# A minibinder against the chaperone SecB

SecB is a bacterial chaperone that holds newly made proteins unfolded for export. The target here comes from the Vibrionaceae, and the sequence may represent only one domain. The site combines a strand near the amino terminus, neighbouring helices and a short loop.

Target sequence: MNLQLVSTKVEKLNLTQSEPLDIEENDLSFKFGNAYSNESPDTFQVIFEMSLLLTEDSNAQNAQLDVEYVALFKASEEIDDDFKVSPFPQVNAPAIAYPFLRAFLGTFLLNAGYEPVMLPSVNFQALYKESK

Starting binder, 91 residues: GNVEVYEAEDDDYVLVVELDYDEGILRVYVYDKDDDDYDEDDLVVELKNPAMMEIYSDFGMNLIWGFDDGFFSSDDVKNNARTFADFARNQ

Folding the sequences together gives this model.
């Protein structure tokens, strides 16, 4: 089974200024999932969802950033139920796509007037093992 | 220059990921464990773009972790690297 990464796209981006929060450091919530299409049975998506709460003093503001980042993949064969529970959509695909999300966030925050926040590296095979 | 080299192996193969931070280069090699060392014939992908170096590093380390843990086969590593490189070149 071979995968092609077709595209990456920000599907949701919400950056909202907020009232001062009583937190001492940035807070990150991160998850991902998959979506499948009956109309394009050899394609699937990896959908990253993240929320970041920013408290950086250099920006003198509290902010909430919500991002939905979608990576579209094409498989060399039509996708079946065995594929959906395999590591391909849950490890291989997100491991290929996540670096692009991480880089987008750094560039976006810098250009938006914030200090860039380094997302952690993610070990997707470790997450997959934990979900069993 | 500042070049980091990471290695991992399974029963048959050695994976090498070179990250040249000065030139902005990712190289991925896979070579037979029975060979003494790797060379240009073992190269799977080579990418050069200084603007993408953080992306290269993240991807390269995921290959190393997956191969070291026995989760990726050598074919998985090659396929993942080629999939990544095909997309990265078109960006």
């Amino acid at each position: 089974m071979n995968l092609q990464l077709v595209s990456t796209k920000v599907e949701k981006l919400n950056l909202t200024q907020s009232e001062p929060l009583d937190i001492e450091e940035n807070d990150l919530s991160f998850k991902f999932g998959n979506a499948y299409s009956n109309e394009s049975p050899d394609t699937f998506q990896v959908i990253f969802e993240m929320s970041l709460l920013l408290t950086e003093d250099s920006n003198a503001q509290n902010a909430q950033l919500d991002v939905e980042y979608v990576a579209l993949f094409k498989a060399s064969e039509e996708i079946d139920d065995d594929f959906k529970v395999s590591p391909f959509p849950q490890v291989n695909a997100p491991a290929i796509a996540y670096p692009f999300l991480r880089a987008f966030l750094g560039t976006f925050l810098l250009n938006a007037g914030y200090e860039p926040v380094m997302l952690p590296s993610v070990n997707f095979q470790a997450l997959y093992k934990e979900s069993k | 220059g500042n070049v980091e080299v990471y290695e991992a192996e399974d029963d048959d193969y050695v994976l090498v990921v070179e990250l040249d931070y000065d030139e902005g280069i990712l190289r991925v090699y896979v070579y037979d464990k029975d060979d003494d060392d790797y060379d240009e014939d073992d190269l799977v992908v080579e990418l050069k773009n200084p603007a993408m170096m953080e992306i290269y590093s993240d991807f390269g380390m995921n290959l190393i972790w997956g191969f070291d843990d026995g989760f990726f086969s050598s074919d998985d590593v090659k396929n993942n690297a080629r999939t990544f490189a095909d997309f990265a070149r078109n960006q």

Every structure and binding effect described here is computed, and none is measured. Each round changes the incumbent, the best binder so far, and is judged against it.

## The target's amino-terminal strand

The first round changes threonine 83 to serine and phenylalanine 87 to lysine, both in the binder's second helix. Thr83 hydrogen-bonds to the target's Leu3 backbone and packs against its Leu3, Gln4 and Ile96. Phe87 covers target Leu5 through Thr8 and Phe100. The variant is predicted to engage the target far less strongly than the incumbent. Ser83 keeps only the hydrogen bond, and Lys87 reaches only target Leu5 and Phe100. Lost nonpolar packing probably contributes, though neither change is isolated.

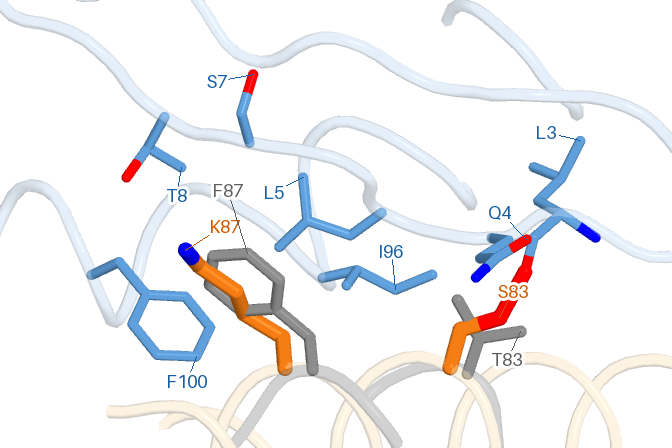
Threonine 83 to serine and phenylalanine 87 to lysine near target Leu3, Leu5 and Phe100, with old side chains gray, new ones orange and target residues blue. Throughout, dashed lines are the polar contacts of just the one model drawn; some don't hold up in repeat predictions, and the text doesn't count them.

Next comes threonine 83 to methionine alone, replacing the same hydrogen bond and packing. This is expected to leave the binder about as able to bind, and the incumbent stays. Met83 additionally reaches target Phe73 and Phe88, but its hydrogen bond is gone, as is the one from binder Asn79 to target Asn2. Wider packing may offset the polar losses.

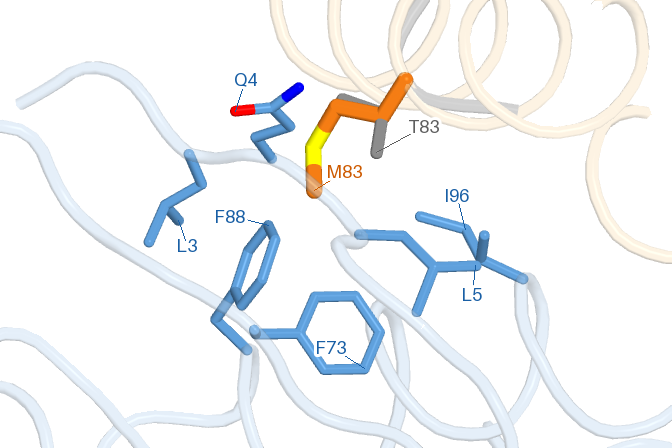
Threonine 83 to methionine beside target Leu3, Phe73, Phe88 and Ile96.

## The helical face around target Arg102

In the binder's first helix, aspartate 58 to tyrosine accompanies phenylalanine 59 to leucine. Asp58 lies against target Pro99 and forms a salt bridge with target Arg102, while Phe59 rests on target Ile96. All told, the modelled variant binds far more weakly. No reliable arrangement of the complex emerges; losing a charge pair and an aromatic contact together is a plausible cause.

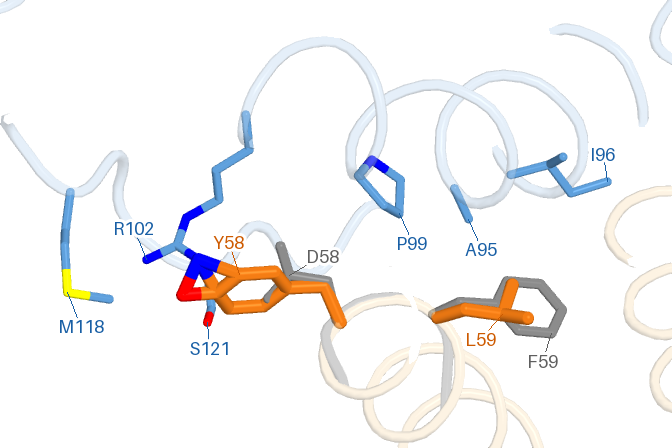
Aspartate 58 to tyrosine and phenylalanine 59 to leucine near target Ile96, Pro99 and Arg102.

Glutamate 54 to isoleucine alters a residue of the same helix that only grazes target Arg102 and Met118. Should the binder carry it, predicted affinity falls sharply. Its placement on the target becomes uncertain. Such slight contacts do not explain the loss, although negative charge near the arginine may matter.

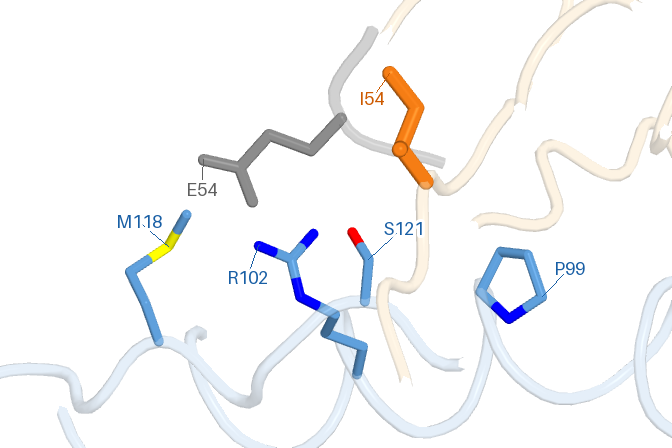
Glutamate 54 to isoleucine, overlaid on the earlier pose, near target Arg102 and Met118.

## The binder's loop and second helix

Phenylalanine 72 to methionine is paired with asparagine 80 to aspartate. The binder's loop residue Phe72 packs against target Val91, and its helical Asn80 hydrogen-bonds to target Asn92 and touches target Ile96. The variant is predicted to engage the target more strongly and becomes the incumbent. Met72 merely brushes target Asn92, while Asp80 keeps its predecessor's contacts and adds packing against that asparagine. A carboxylate may suit the amide partner better, but either change could be responsible.

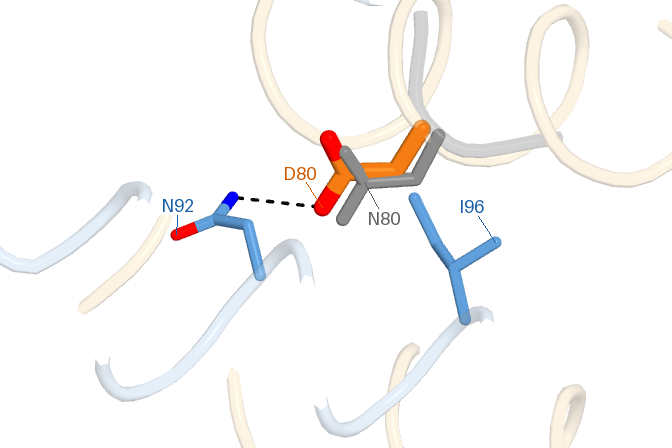
Asparagine 80 to aspartate beside target Asn92 and Ile96.

Asparagine 79 to leucine replaces the second helix's hydrogen-bond partner for target Asn2. This is expected to leave the binder much less able to bind. Leu79 lies against target Gln4 instead, and binder Asp58 loses its packing on target Arg102. A nonpolar group may fit this polar edge poorly. The missing hydrogen bond is unlikely to be the whole reason, since it also vanishes in the methionine 83 variant.

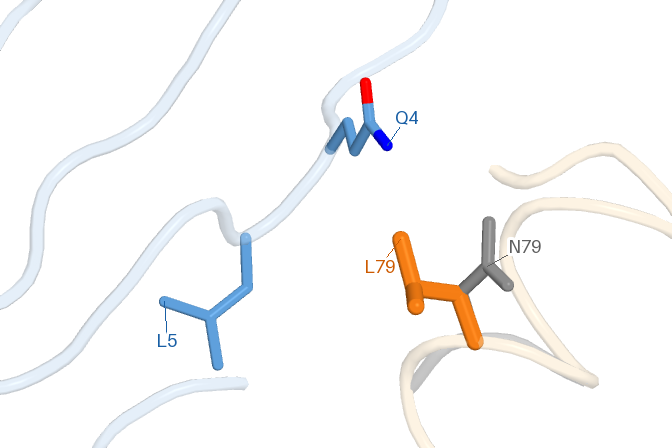
Asparagine 79 to leucine near target Gln4 and Leu5, with the old binder overlaid on the new pose.

## Along the binder's first helix

Aspartate 58 to phenylalanine comes with glutamine 91 to lysine. In the incumbent, Asp58 supplements its salt bridge with a hydrogen bond to target Ser121; the terminal Gln91 scarcely meets target Phe100. All told, the computed binding is far weaker. Phe58 packs against target Pro99, Arg102 and Ser121, and Lys91 against target Phe100. The ring supplies neither polar interaction, a likely cost, though the lysine may share the blame.

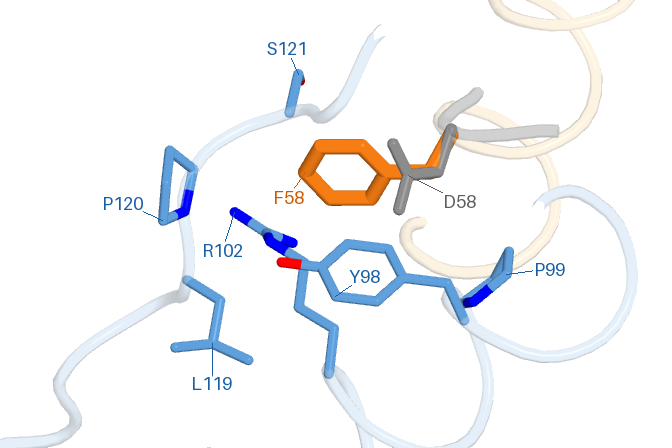
Aspartate 58 to phenylalanine among target Pro99, Arg102 and Ser121.

The next round combines asparagine 62 to leucine with glycine 66 to threonine. Asn62 touches target Ala95 and hydrogen-bonds to the target backbone at Val122 and Phe124, while Gly66 skims target Gln125. With both changes, expected affinity drops steeply. The complex has no dependable pose. Leucine's side chain cannot satisfy backbone polar groups, and threonine may crowd the space glycine leaves open.

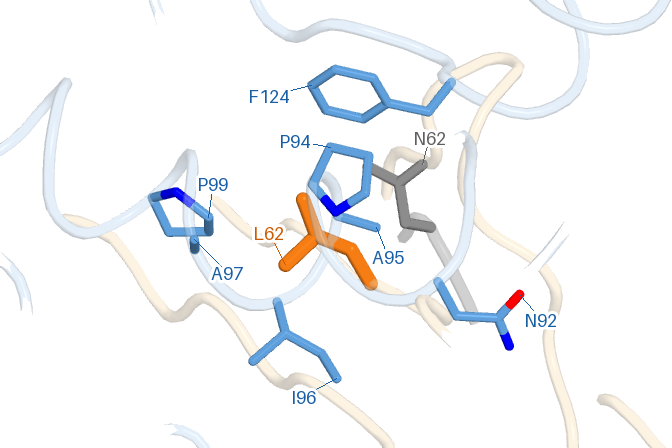
Asparagine 62 to leucine, overlaid on the earlier pose, near target Ala95 and Phe124.

Tryptophan 65 to leucine shrinks a side chain that rests on the target's loop at Asn123. The variant is predicted to engage the target about as strongly as the incumbent, which stays. Leu65 keeps the contact, while binder Asn62 trades its hydrogen bond to target Val122 for one to the target's Ala95 backbone. The large ring appears dispensable.

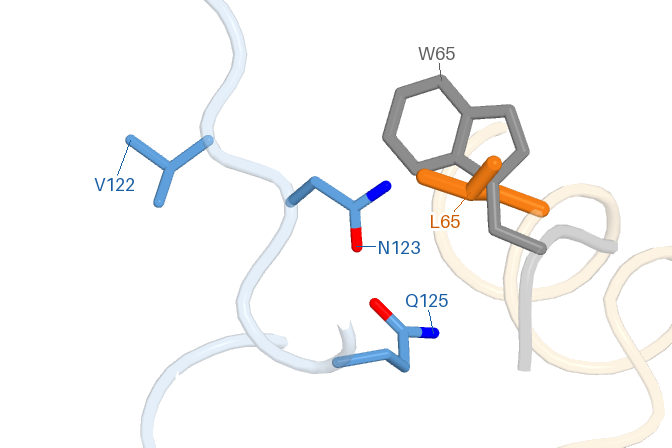
Tryptophan 65 to leucine beside target Val122, Asn123 and Gln125.

## Around target Phe100 and Ile96

Aspartate 69 to glutamate is tried with phenylalanine 87 to leucine. Asp69, in the binder's loop, forms a salt bridge with target Lys129, and Phe87 spans the target's strand and Phe100. The pair is expected to leave the binder far less able to bind. No convincing complex results. Glutamate preserves the charge, so suspicion falls on the lost ring, without proof.

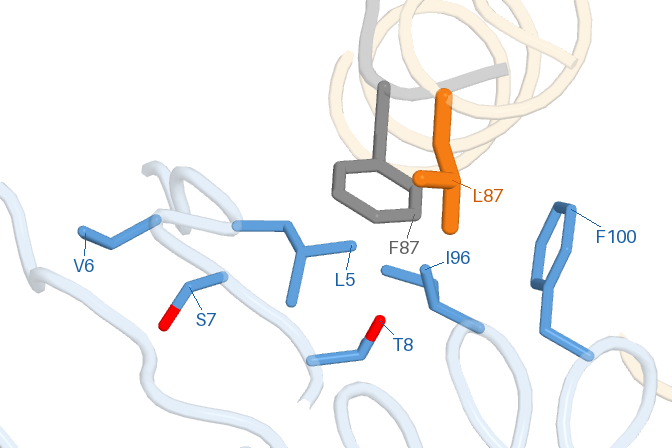
Phenylalanine 87 to leucine near target Leu5, Ser7, Thr8 and Phe100.

Aspartate 58 to lysine, made alone, reverses the charge of the residue that bonds to target Arg102 and Ser121. All told, the modelled variant binds far more weakly. The binder adopts a different pose, with Lys58 hydrogen-bonding to target Thr8 and touching target Phe100. Repulsion from the arginine may contribute, but all three replacements at 58 remove the carboxylate, which suggests that this group anchors the helix.

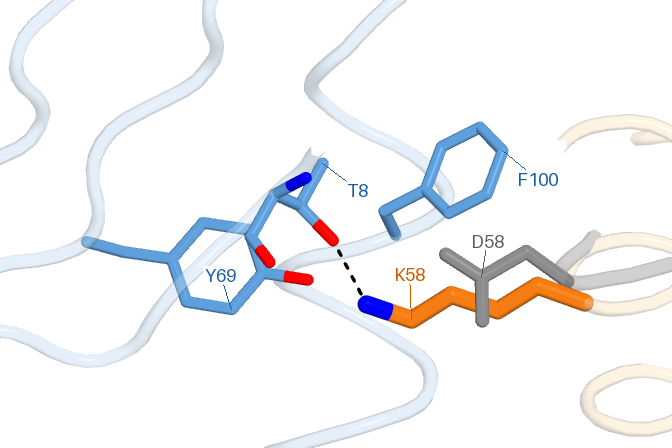
Aspartate 58 to lysine near target Thr8, Tyr69 and Phe100, with the old binder overlaid on the new pose.

Isoleucine 55 to lysine and phenylalanine 84 to serine alter both binder helices. Ile55 packs against target Pro99, Phe100 and Ala103, and Phe84 against target Ile96 and Phe100. Should the binder carry both, predicted affinity plunges. The binder has no trustworthy position on the target. Covering this hydrophobic patch with a charge and a small hydroxyl is probably costly, though their shares are unknown.

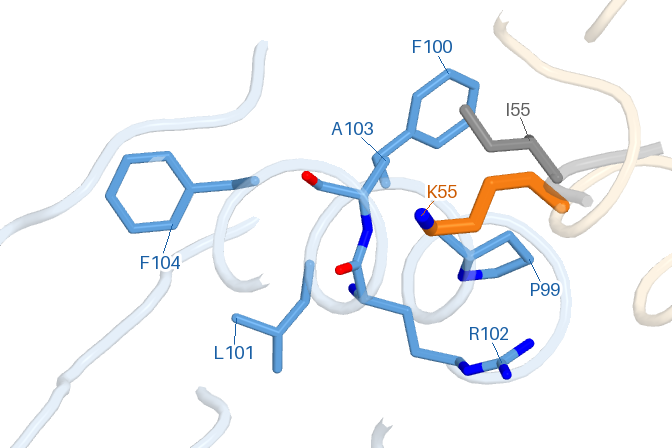
Isoleucine 55 to lysine, overlaid on the earlier pose, near target Pro99, Phe100 and Ala103.

Phenylalanine 59 to leucine now appears alone, at the first helix's contact with target Ile96. The variant is predicted to engage the target less strongly than the incumbent. Leu59 still touches that isoleucine, but binder Met52 loses contact with target Phe100. The ring may fill the interface better and help seat its neighbours. The loss is milder than when tyrosine 58 accompanies it.

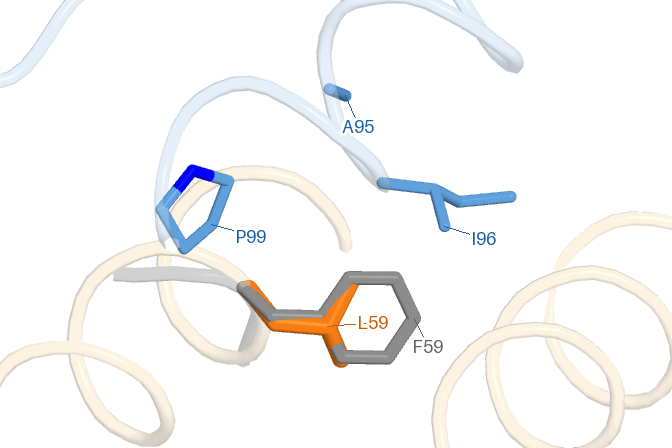
Phenylalanine 59 to leucine beside target Ala95, Ile96 and Pro99.

## The target's loop and the strand edge

Isoleucine 55 to valine joins asparagine 62 to glutamine. Ile55 covers target Pro99, Phe100 and Ala103, while Asn62 bonds to the target backbone at Val122 and Phe124. The pair is expected to leave the binder better able to bind, and it becomes the incumbent. Val55 gives up only target Ala103. Gln62 retains the bond to target Val122 and adds one from its own backbone to target Gln125, and binder Trp65 reaches target Ser121. The helix may settle better against the loop, but neither change can claim the gain alone.

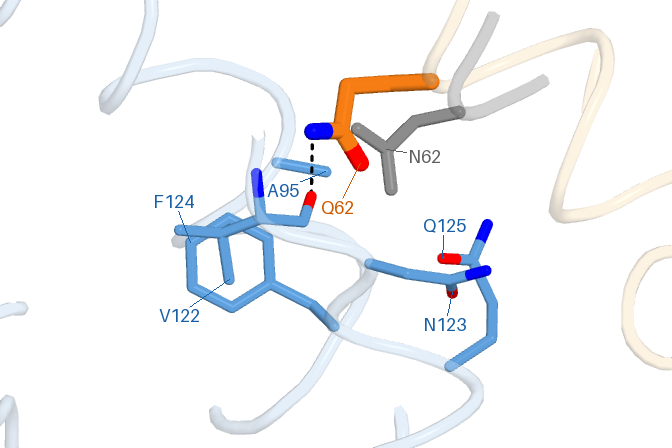
Asparagine 62 to glutamine among target Ala95, Val122, Phe124 and Gln125.

Tryptophan 65 to alanine removes a ring that now lies across target Ser121, Val122 and Asn123. All told, the modelled variant binds much the same, and the incumbent stays. Ala65 only grazes target Gln125, and binder Gln62 loses its bond to target Val122. As with leucine, the result suggests that packing at position 65 adds little.

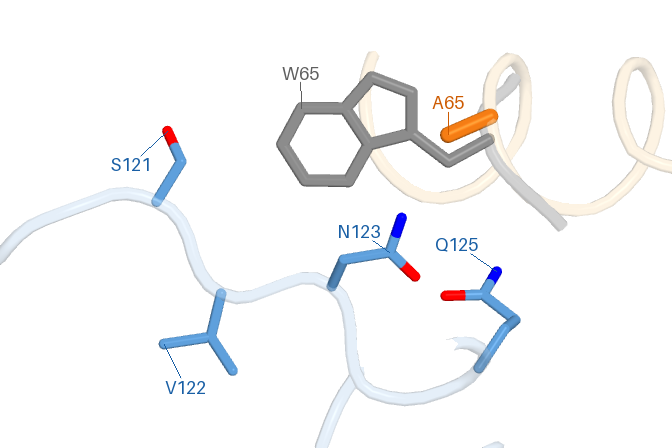
Tryptophan 65 to alanine near target Ser121, Val122, Asn123 and Gln125.

Methionine 61 to glutamate changes a first-helix residue with no consistent target contact. Should the binder carry it, predicted affinity rises, and the variant takes over as incumbent. Glu61 hydrogen-bonds to target Ser121, while binder Asp69 loses its salt bridge with target Lys129. Giving the serine a good acceptor probably outweighs that loss.

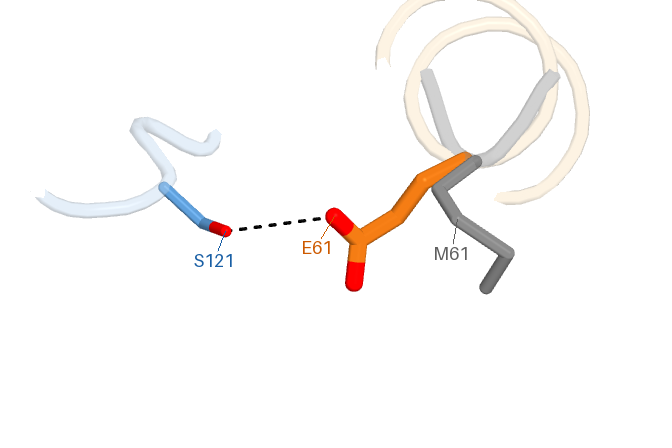
Methionine 61 to glutamate beside target Ser121.

Phenylalanine 87 to tyrosine adds a hydroxyl to the ring covering target Leu5 through Thr8 and Phe100. The variant is predicted to engage the target about as strongly as the incumbent, which stays. Tyr87 keeps all the packing and hydrogen-bonds to both the backbone and side chain of target Thr8. These bonds may only repay the cost of displacing water.

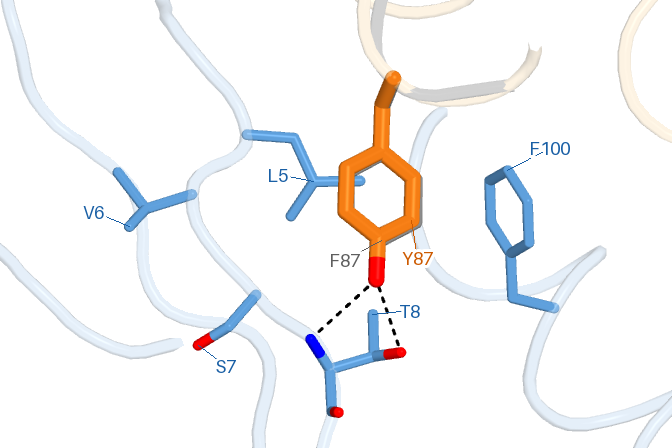
Phenylalanine 87 to tyrosine against target Leu5, Val6, Ser7, Thr8 and Phe100.

## The whole interface

The best design carries isoleucine 55 to valine, methionine 61 to glutamate, asparagine 62 to glutamine, phenylalanine 72 to methionine and asparagine 80 to aspartate. It is predicted to bind far better than the starting binder, with a confidently modelled interface.

Final binder: GNVEVYEAEDDDYVLVVELDYDEGILRVYVYDKDDDDYDEDDLVVELKNPAMMEVYSDFGEQLIWGFDDGFMSSDDVKNDARTFADFARNQ

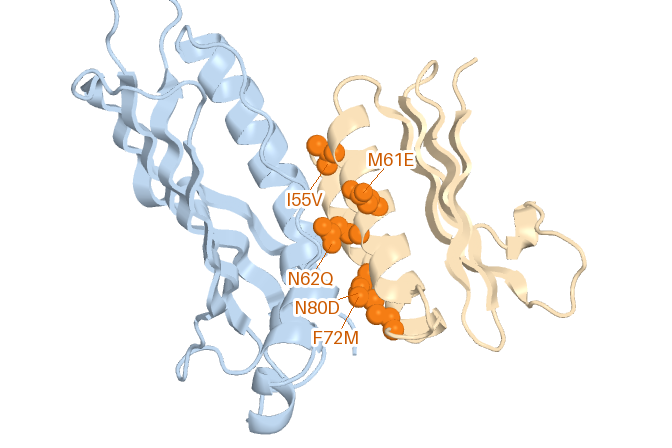
The final complex, with the target pale blue, the binder pale orange and side chains that differ from the start as orange spheres.

The predictions favor a nonpolar core over the target's Ile96, Pro99, Phe100 and amino-terminal strand. On the binder, that means valine or isoleucine at 55, phenylalanine at 59 and an aromatic ring at 87, and probably also at 84, which is changed only in a pair. Position 83 accepts threonine or methionine, while 65 tolerates much smaller side chains.

Around this core, they favor polar partners on the binder: Asp58 for target Arg102, Glu61 for target Ser121, an amide at 62 for the target's loop backbone, and Asp80, tested together with Met72, for target Asn92. Binder Glu54 and Asn79 are best retained. The changes to avoid are removing or reversing the charge at 58, making these polar positions hydrophobic, and putting charged or small polar groups into the core. Extra contacts alone do not ensure stronger predicted binding.